Target, the CRISPR-associated endoribonuclease Cas2 from bacteria: MDATWFVVVSYDISDDARRNQAAQLLLDYGVRVQRSVYECRLDADAFARMKARLETIIDWETDSVRYYFLCRRCEDRTETSGQGRPPMGEPASVVI

Starting binder, a 65-residue minibinder: NPRPYKMTRAELRARVEQMARDFGLQDAYRRQKLREIAEANEEQLDMLDRLINAMLEEGRRRAAQ

Backbone model:
């Protein structure tokens, strides 16, 4: 049984169309917790598929994506000040 | 740690060049993947194998429309 990873995905994409594509794609794999930050629970194959799709979308001259793999203890110690996460049912581009 | 379908470095490099020919790749992407393949340890090679197979599947999916 392959291990399941907790992966925080953070992107910096300035183009609106590419940014919206990345946001929609990441909803297939995780939960949006900030405008450009997603938390995903993935095995190795799912992570590879997600990363492959992101790498197809981004502009390698201007965009970047970072992947932080957190252990369970590190995940449990994550803290938020203020309102840190939009409701699950809202689009990434909508602020409520 | 038996992974019976894991590609070697040479095979991974060949697949990156195949994708560049068949689907087009941004030059920065191609250069970075080739560098990653050259420098990878065994765990990183396992992930690169999975990633490059996923990229090939995505390229074929897009070509099939």

The site on the target centres on a helical stretch from Ala44 to Thr56, with Trp5 on a strand and a loop running from Ile58 to Glu61. The binder faces it with its second and third helices and the loop before the second. All structures and binding effects here come from computation, not measurement. Each variant is compared with the reference, the best design so far, which is initially the starting binder. Mutations always refer to the binder.

## Met47Phe

Is Met47Phe expected to increase the binder's affinity for the target? No; little change is expected. In the third helix, methionine packs against target Trp5, Ala44 and Phe47, whereas the new ring lies against target Phe47, Ala48 and Lys51. Binder Tyr29 also loses its hydrogen bond to target Glu55. One hydrophobic arrangement seems to substitute for another, and the reference stays.

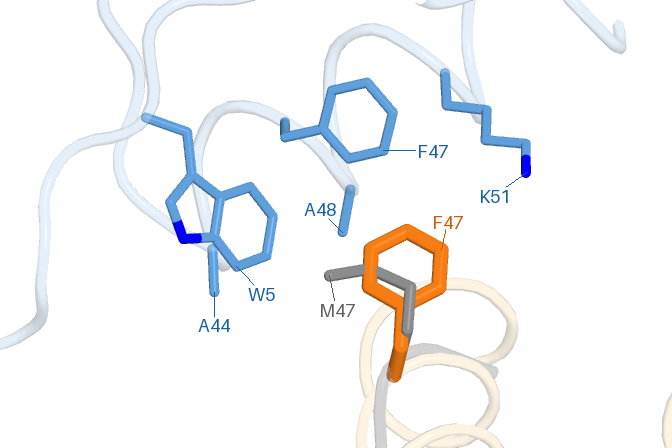
Met47Phe beside target Trp5, Ala44, Phe47, Ala48 and Lys51, with the old side chain gray, the new one orange and target residues blue. Each close-up shows one of several predicted models, with close polar atoms joined by dashes; the text counts only contacts that most of the models share.

## Tyr5Glu

If we introduce Tyr5Glu, does predicted binding go down? No, it holds steady. Neither side chain at this loop position makes lasting contact with the target.

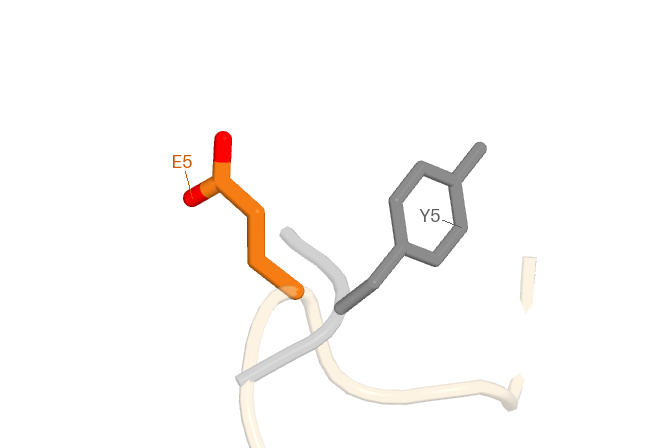
Tyr5Glu, with no target residue close enough to draw.

## Glu58Asp

Is Glu58Asp predicted to help binding, hinder it, or neither? Neither, really. This third-helix glutamate only grazes target Arg53 and Thr56, and the shorter aspartate grazes just Thr56. Binder Arg62 also leaves that threonine, at no evident cost.

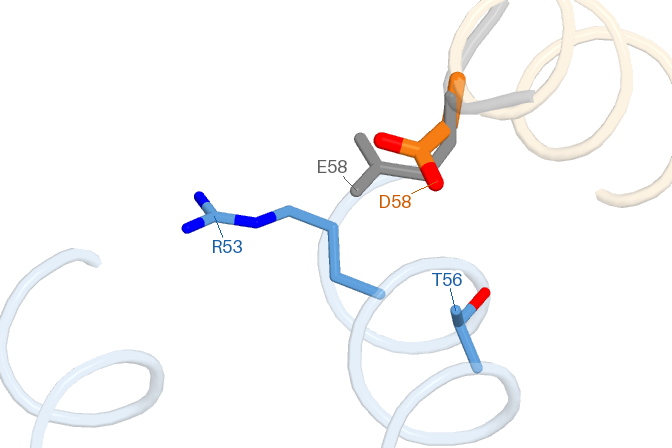
Glu58Asp near target Arg53 and Thr56.

## Gln26Leu

Is Gln26Leu expected to raise affinity? No; a decrease is expected. From its loop, glutamine hydrogen-bonds to the backbone of target Ile58 and Trp60 and rests against Asp59 and Trp60. Leucine keeps only the packing on Trp60. It has no polar group to offer the backbone, which probably explains the loss.

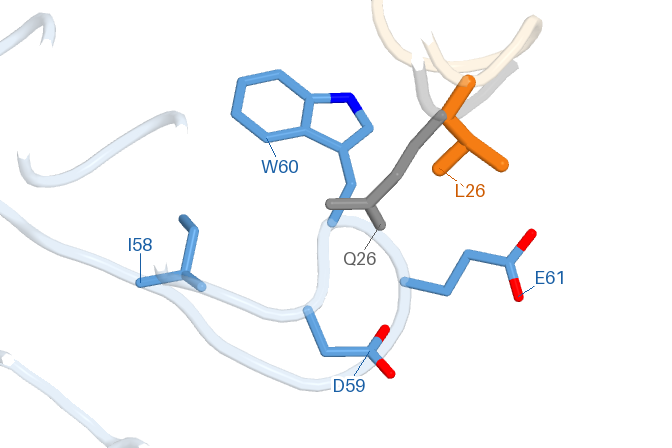
Gln26Leu beside target Ile58, Asp59, Trp60 and Glu61.

## Lys33Tyr

Does predicted binding fall with Lys33Tyr? Yes, it drops. This second-helix lysine forms a salt bridge with target Glu55, though it also sits near the like charge of target Lys51. Tyrosine removes that repulsion and both packs against and hydrogen-bonds to Glu55, but a neutral hydroxyl appears to be a poor replacement for the charge pair.

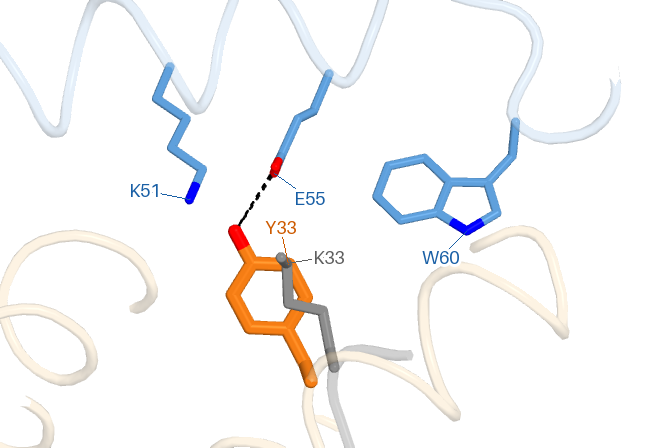
Lys33Tyr beside target Lys51, Glu55 and Trp60.

## Gln32Leu

What is the predicted verdict on Gln32Leu: help, hindrance or neither? A hindrance. Both side chains pack against target Trp60 from the second helix, so the contacts do not explain the loss. A greasier neighbour for a tryptophan is not automatically a better one.

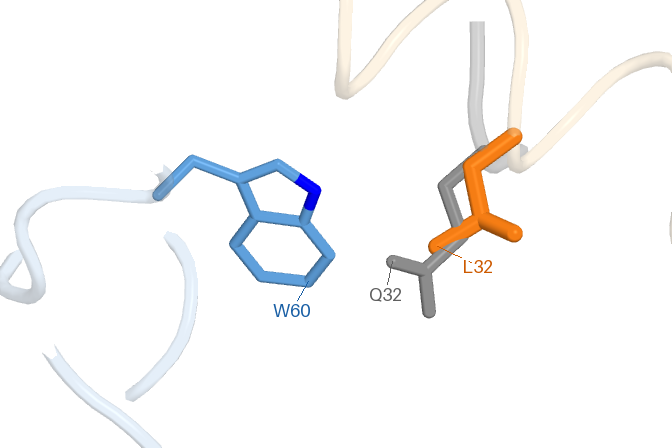
Gln32Leu beside target Trp60.

## Gln26Asp

Should we expect higher affinity from Gln26Asp? No; we should expect lower. Aspartate gives up glutamine's backbone hydrogen bonds and packing on the target loop, and brings a negative charge near target Glu61. Binder Met55 and Arg62 gain contacts with target Thr56, evidently without compensating. Unlike leucine, aspartate is polar, but both lack glutamine's ability to donate a side-chain hydrogen bond.

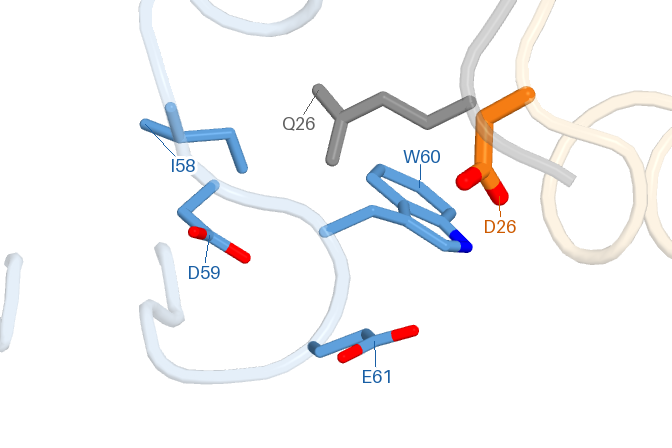
Gln26Asp beside target Ile58, Asp59, Trp60 and Glu61.

## Lys33Phe

If we make Lys33Phe, does predicted binding go down? Yes, it drops sharply. The modelled complex is too uncertain for its contacts to be read. Phenylalanine can supply neither lysine's salt bridge to target Glu55 nor tyrosine's hydrogen bond, which may be why it fares worse than either.

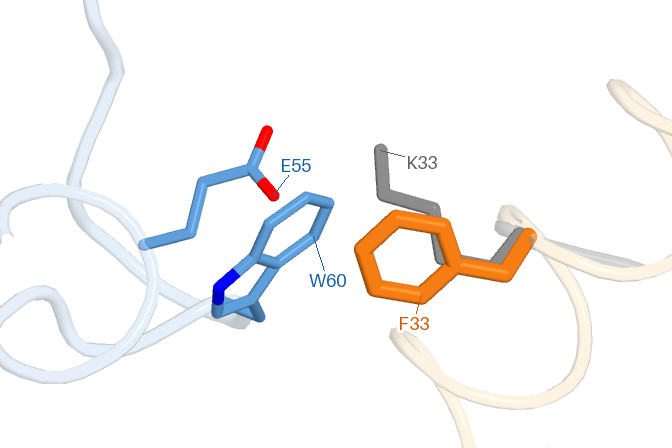
Lys33Phe laid onto the earlier design's pose, beside target Glu55 and Trp60.

## Arg61Ala

Does Arg61Ala help or hinder modelled binding? Neither. Although it belongs to the third helix, this arginine has no stable contact with the target, and neither does alanine.

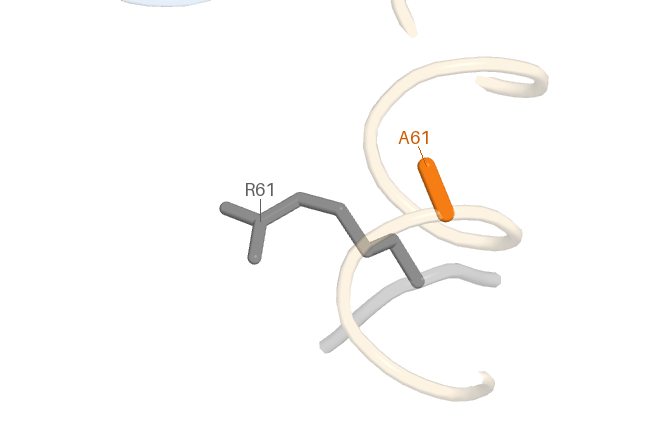
Arg61Ala, with no target residue within drawing range.

## Ala54Glu

Is Ala54Glu expected to strengthen binding? No; it is expected to weaken it. The third-helix alanine sits against target Arg49. Glutamate adds a salt bridge to that arginine and packing on target Ala48, but binder Tyr29 loses its hydrogen bond to target Glu55, and binder Arg62 trades packing for a hydrogen bond at target Thr56. The cause is unclear; perhaps a larger, charged group costs more to accommodate than the bridge repays.

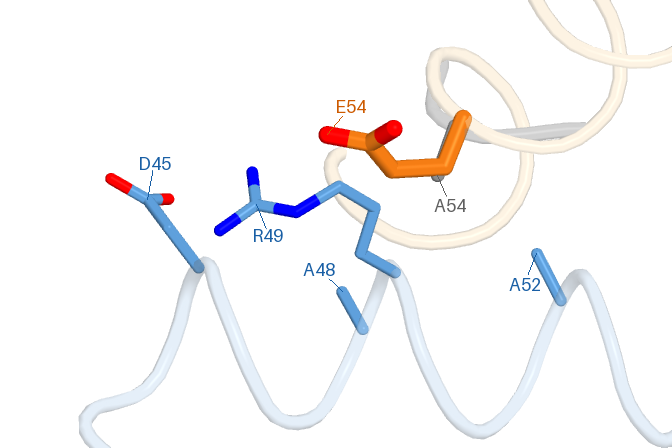
Ala54Glu beside target Asp45, Ala48, Arg49 and Ala52.

## Lys33Arg

With Lys33Arg, does predicted binding go down? No, it goes up. Arginine keeps the salt bridge to target Glu55 and remains near target Lys51. Binder Ala54 and Met55 gain packing on target Ala48 and Thr56 respectively, while binder Tyr29 leaves Glu55 and binder Gln26 loses its bond to the target's Ile58 backbone.

Arginine's longer reach and broad guanidinium group may suit the charge pair better. Together with the aromatic variants, this suggests that positive charge matters here. The variant becomes the reference.

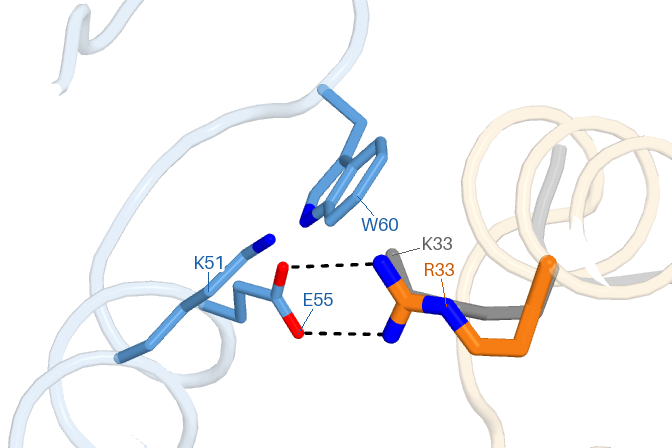
Lys33Arg beside target Lys51, Glu55 and Trp60.

## Glu11Gln

Is Glu11Gln a predicted help, a hindrance, or neither? Neither, really. It removes a charge from the first helix, where neither side chain engages the target.

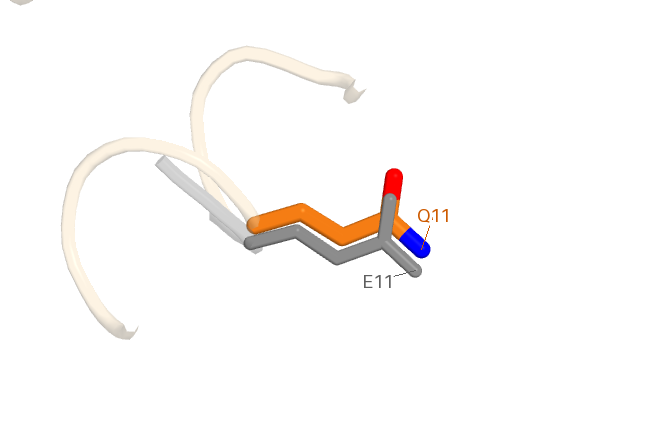
Glu11Gln, with no target residue near enough to show.

## Pro2Arg

Is Pro2Arg expected to improve affinity? No; it should stay about the same. Neither residue in this N-terminal loop holds on to the target. Binder Arg62 loses its packing on target Thr56, again without apparent cost.

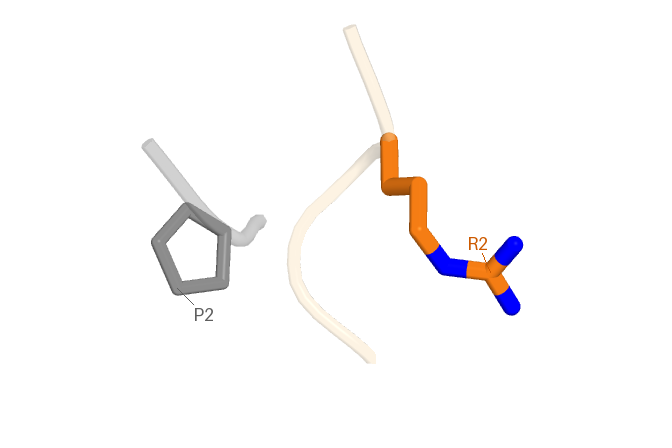
Pro2Arg, with the old binder laid onto the new pose and no target residue close enough to draw.

## Gly59Leu

If we introduce Gly59Leu, does predicted binding weaken? No, it strengthens. Glycine makes no lasting target contact, and leucine only brushes target Thr56, which hardly explains the gain. Leucine favors helices much more than glycine does, so it may steady the third helix, which carries much of the interface. This variant, which retains Arg33, is the new reference.

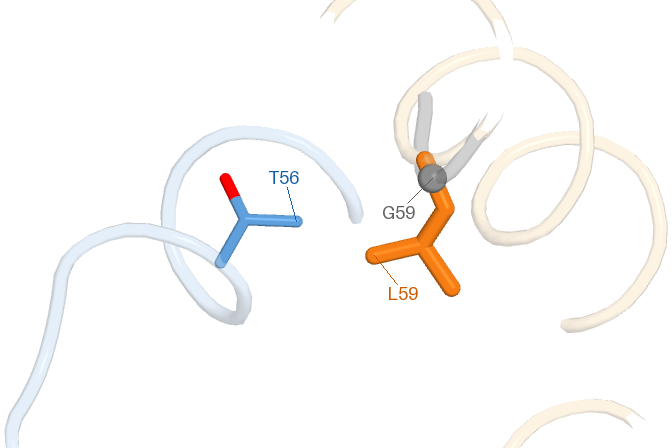
Gly59Leu near target Thr56.

## Leu51Asn

What is the prediction for Leu51Asn: help, hindrance or neither? A large hindrance. From the third helix, leucine packs against target Lys51 and Ala52, whereas asparagine only skims target Ala48 and Lys51. Binder Met47 and Ala54 lose packing on target Ala48 and Arg49 respectively, though binder Arg50 and Glu58 gain some. A small polar side chain probably leaves this hydrophobic contact underfilled.

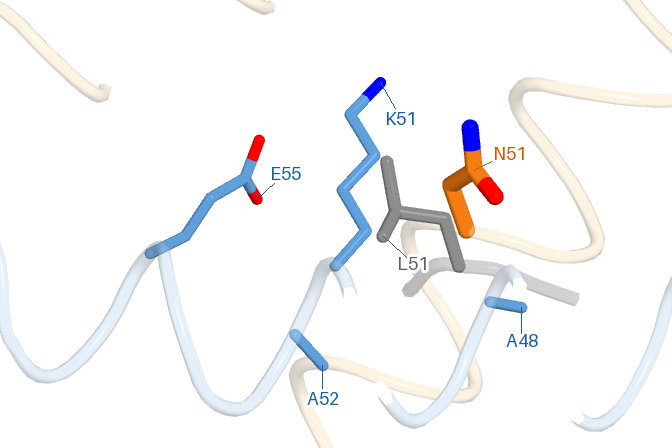
Leu51Asn beside target Ala48, Lys51, Ala52 and Glu55.

## Glu11Gln on the Leu59 background

Is Glu11Gln expected to increase affinity now that Leu59 is present? No; again, no real change is expected. The position still makes no steady contact with the target.

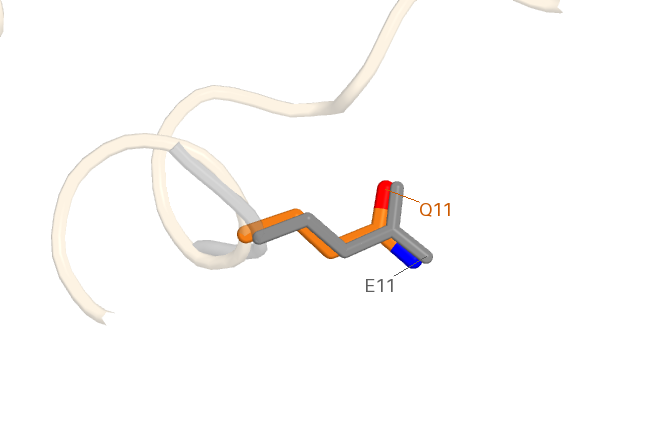
Glu11Gln, with no target residue close enough to appear.

## Phe23Tyr

Does Phe23Tyr lower predicted binding? No, it holds steady. The mutation adds a hydroxyl to a first-helix ring that has no lasting target contact before or after.

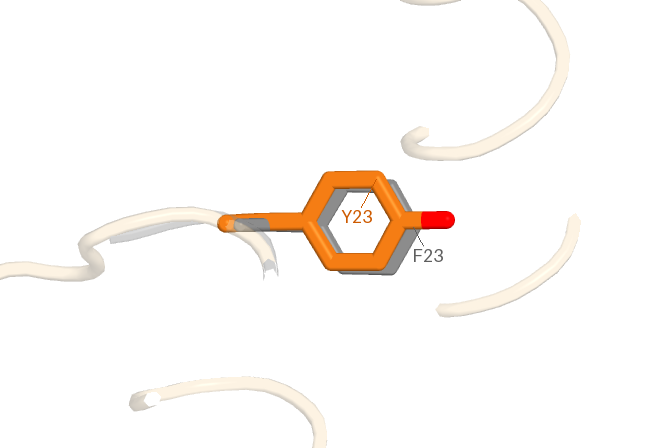
Phe23Tyr, with no target residue in drawing range.

## Tyr29Phe

Does Tyr29Phe help or hinder in the model? Neither, really. Both rings pack against target Trp60 from the second helix, and contacts elsewhere reshuffle. The tyrosine's hydrogen bond to target Glu55 is already absent in the reference, so the hydroxyl seems dispensable.

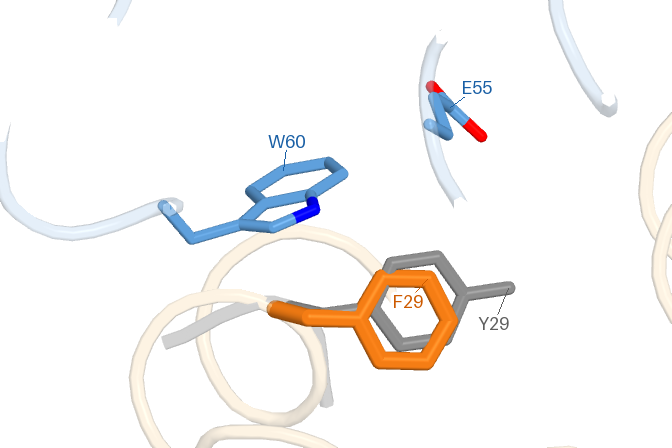
Tyr29Phe beside target Glu55 and Trp60.

## Leu51Phe

Is Leu51Phe expected to increase affinity? No; a large decrease is expected. Phenylalanine keeps leucine's packing on target Lys51 and Ala52 and also reaches target Glu55, but binder Met47 loses its hold on target Phe47 and Ala48. The bulky ring may disturb its neighbour's fit. Given the asparagine result, this position appears to need the right shape as well as hydrophobicity.

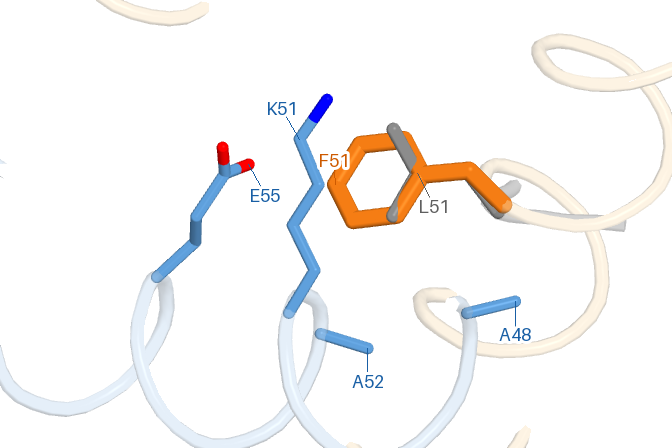
Leu51Phe beside target Ala48, Lys51, Ala52 and Glu55.

## What this target wants

The best design carries Lys33Arg and Gly59Leu. Its predicted binding is far better than that of the starting binder, and its interface is modelled with confidence.

Final binder: NPRPYKMTRAELRARVEQMARDFGLQDAYRRQRLREIAEANEEQLDMLDRLINAMLEELRRRAAQ

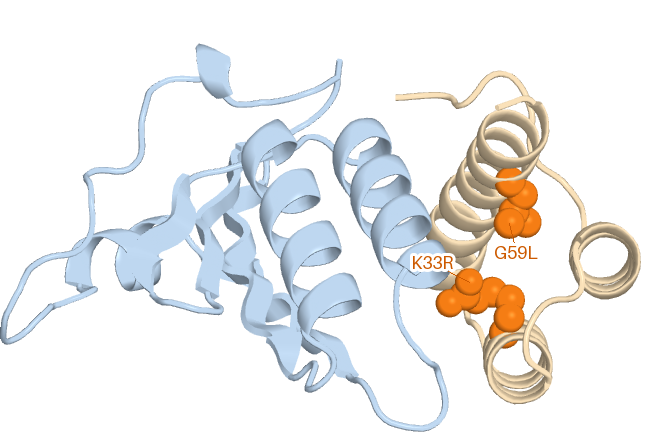
The final complex, with the target pale blue, the binder pale orange and the side chains that differ from the start as orange spheres.

Along the target's helical stretch, the predictions favor close hydrophobic packing from the binder's third helix. Binder position 51 prefers leucine, against target Lys51 and Ala52, and position 54 prefers alanine to glutamate, against target Ala48 and Arg49. Position 47 accepts methionine or phenylalanine near target Phe47, and leucine beats glycine at 59, possibly by supporting the helix. Binder Met55 on target Ala52, Glu55 and Thr56, and binder Arg50 paired with target Asp45, also belong to the interface but are untested.

Opposite target Glu55, the predictions favor a positive charge at binder position 33, arginine above lysine. Around target Trp60 they favor glutamine at 26 for hydrogen bonds to the loop and glutamine over leucine at 32, with either tyrosine or phenylalanine at 29.

They argue against aromatic rings at binder position 33, leucine or aspartate at 26, and a small polar or bulky aromatic residue at 51. The mutations tried at binder positions 2, 5, 11, 23, 58 and 61, which touch the target lightly or not at all, make little predicted difference.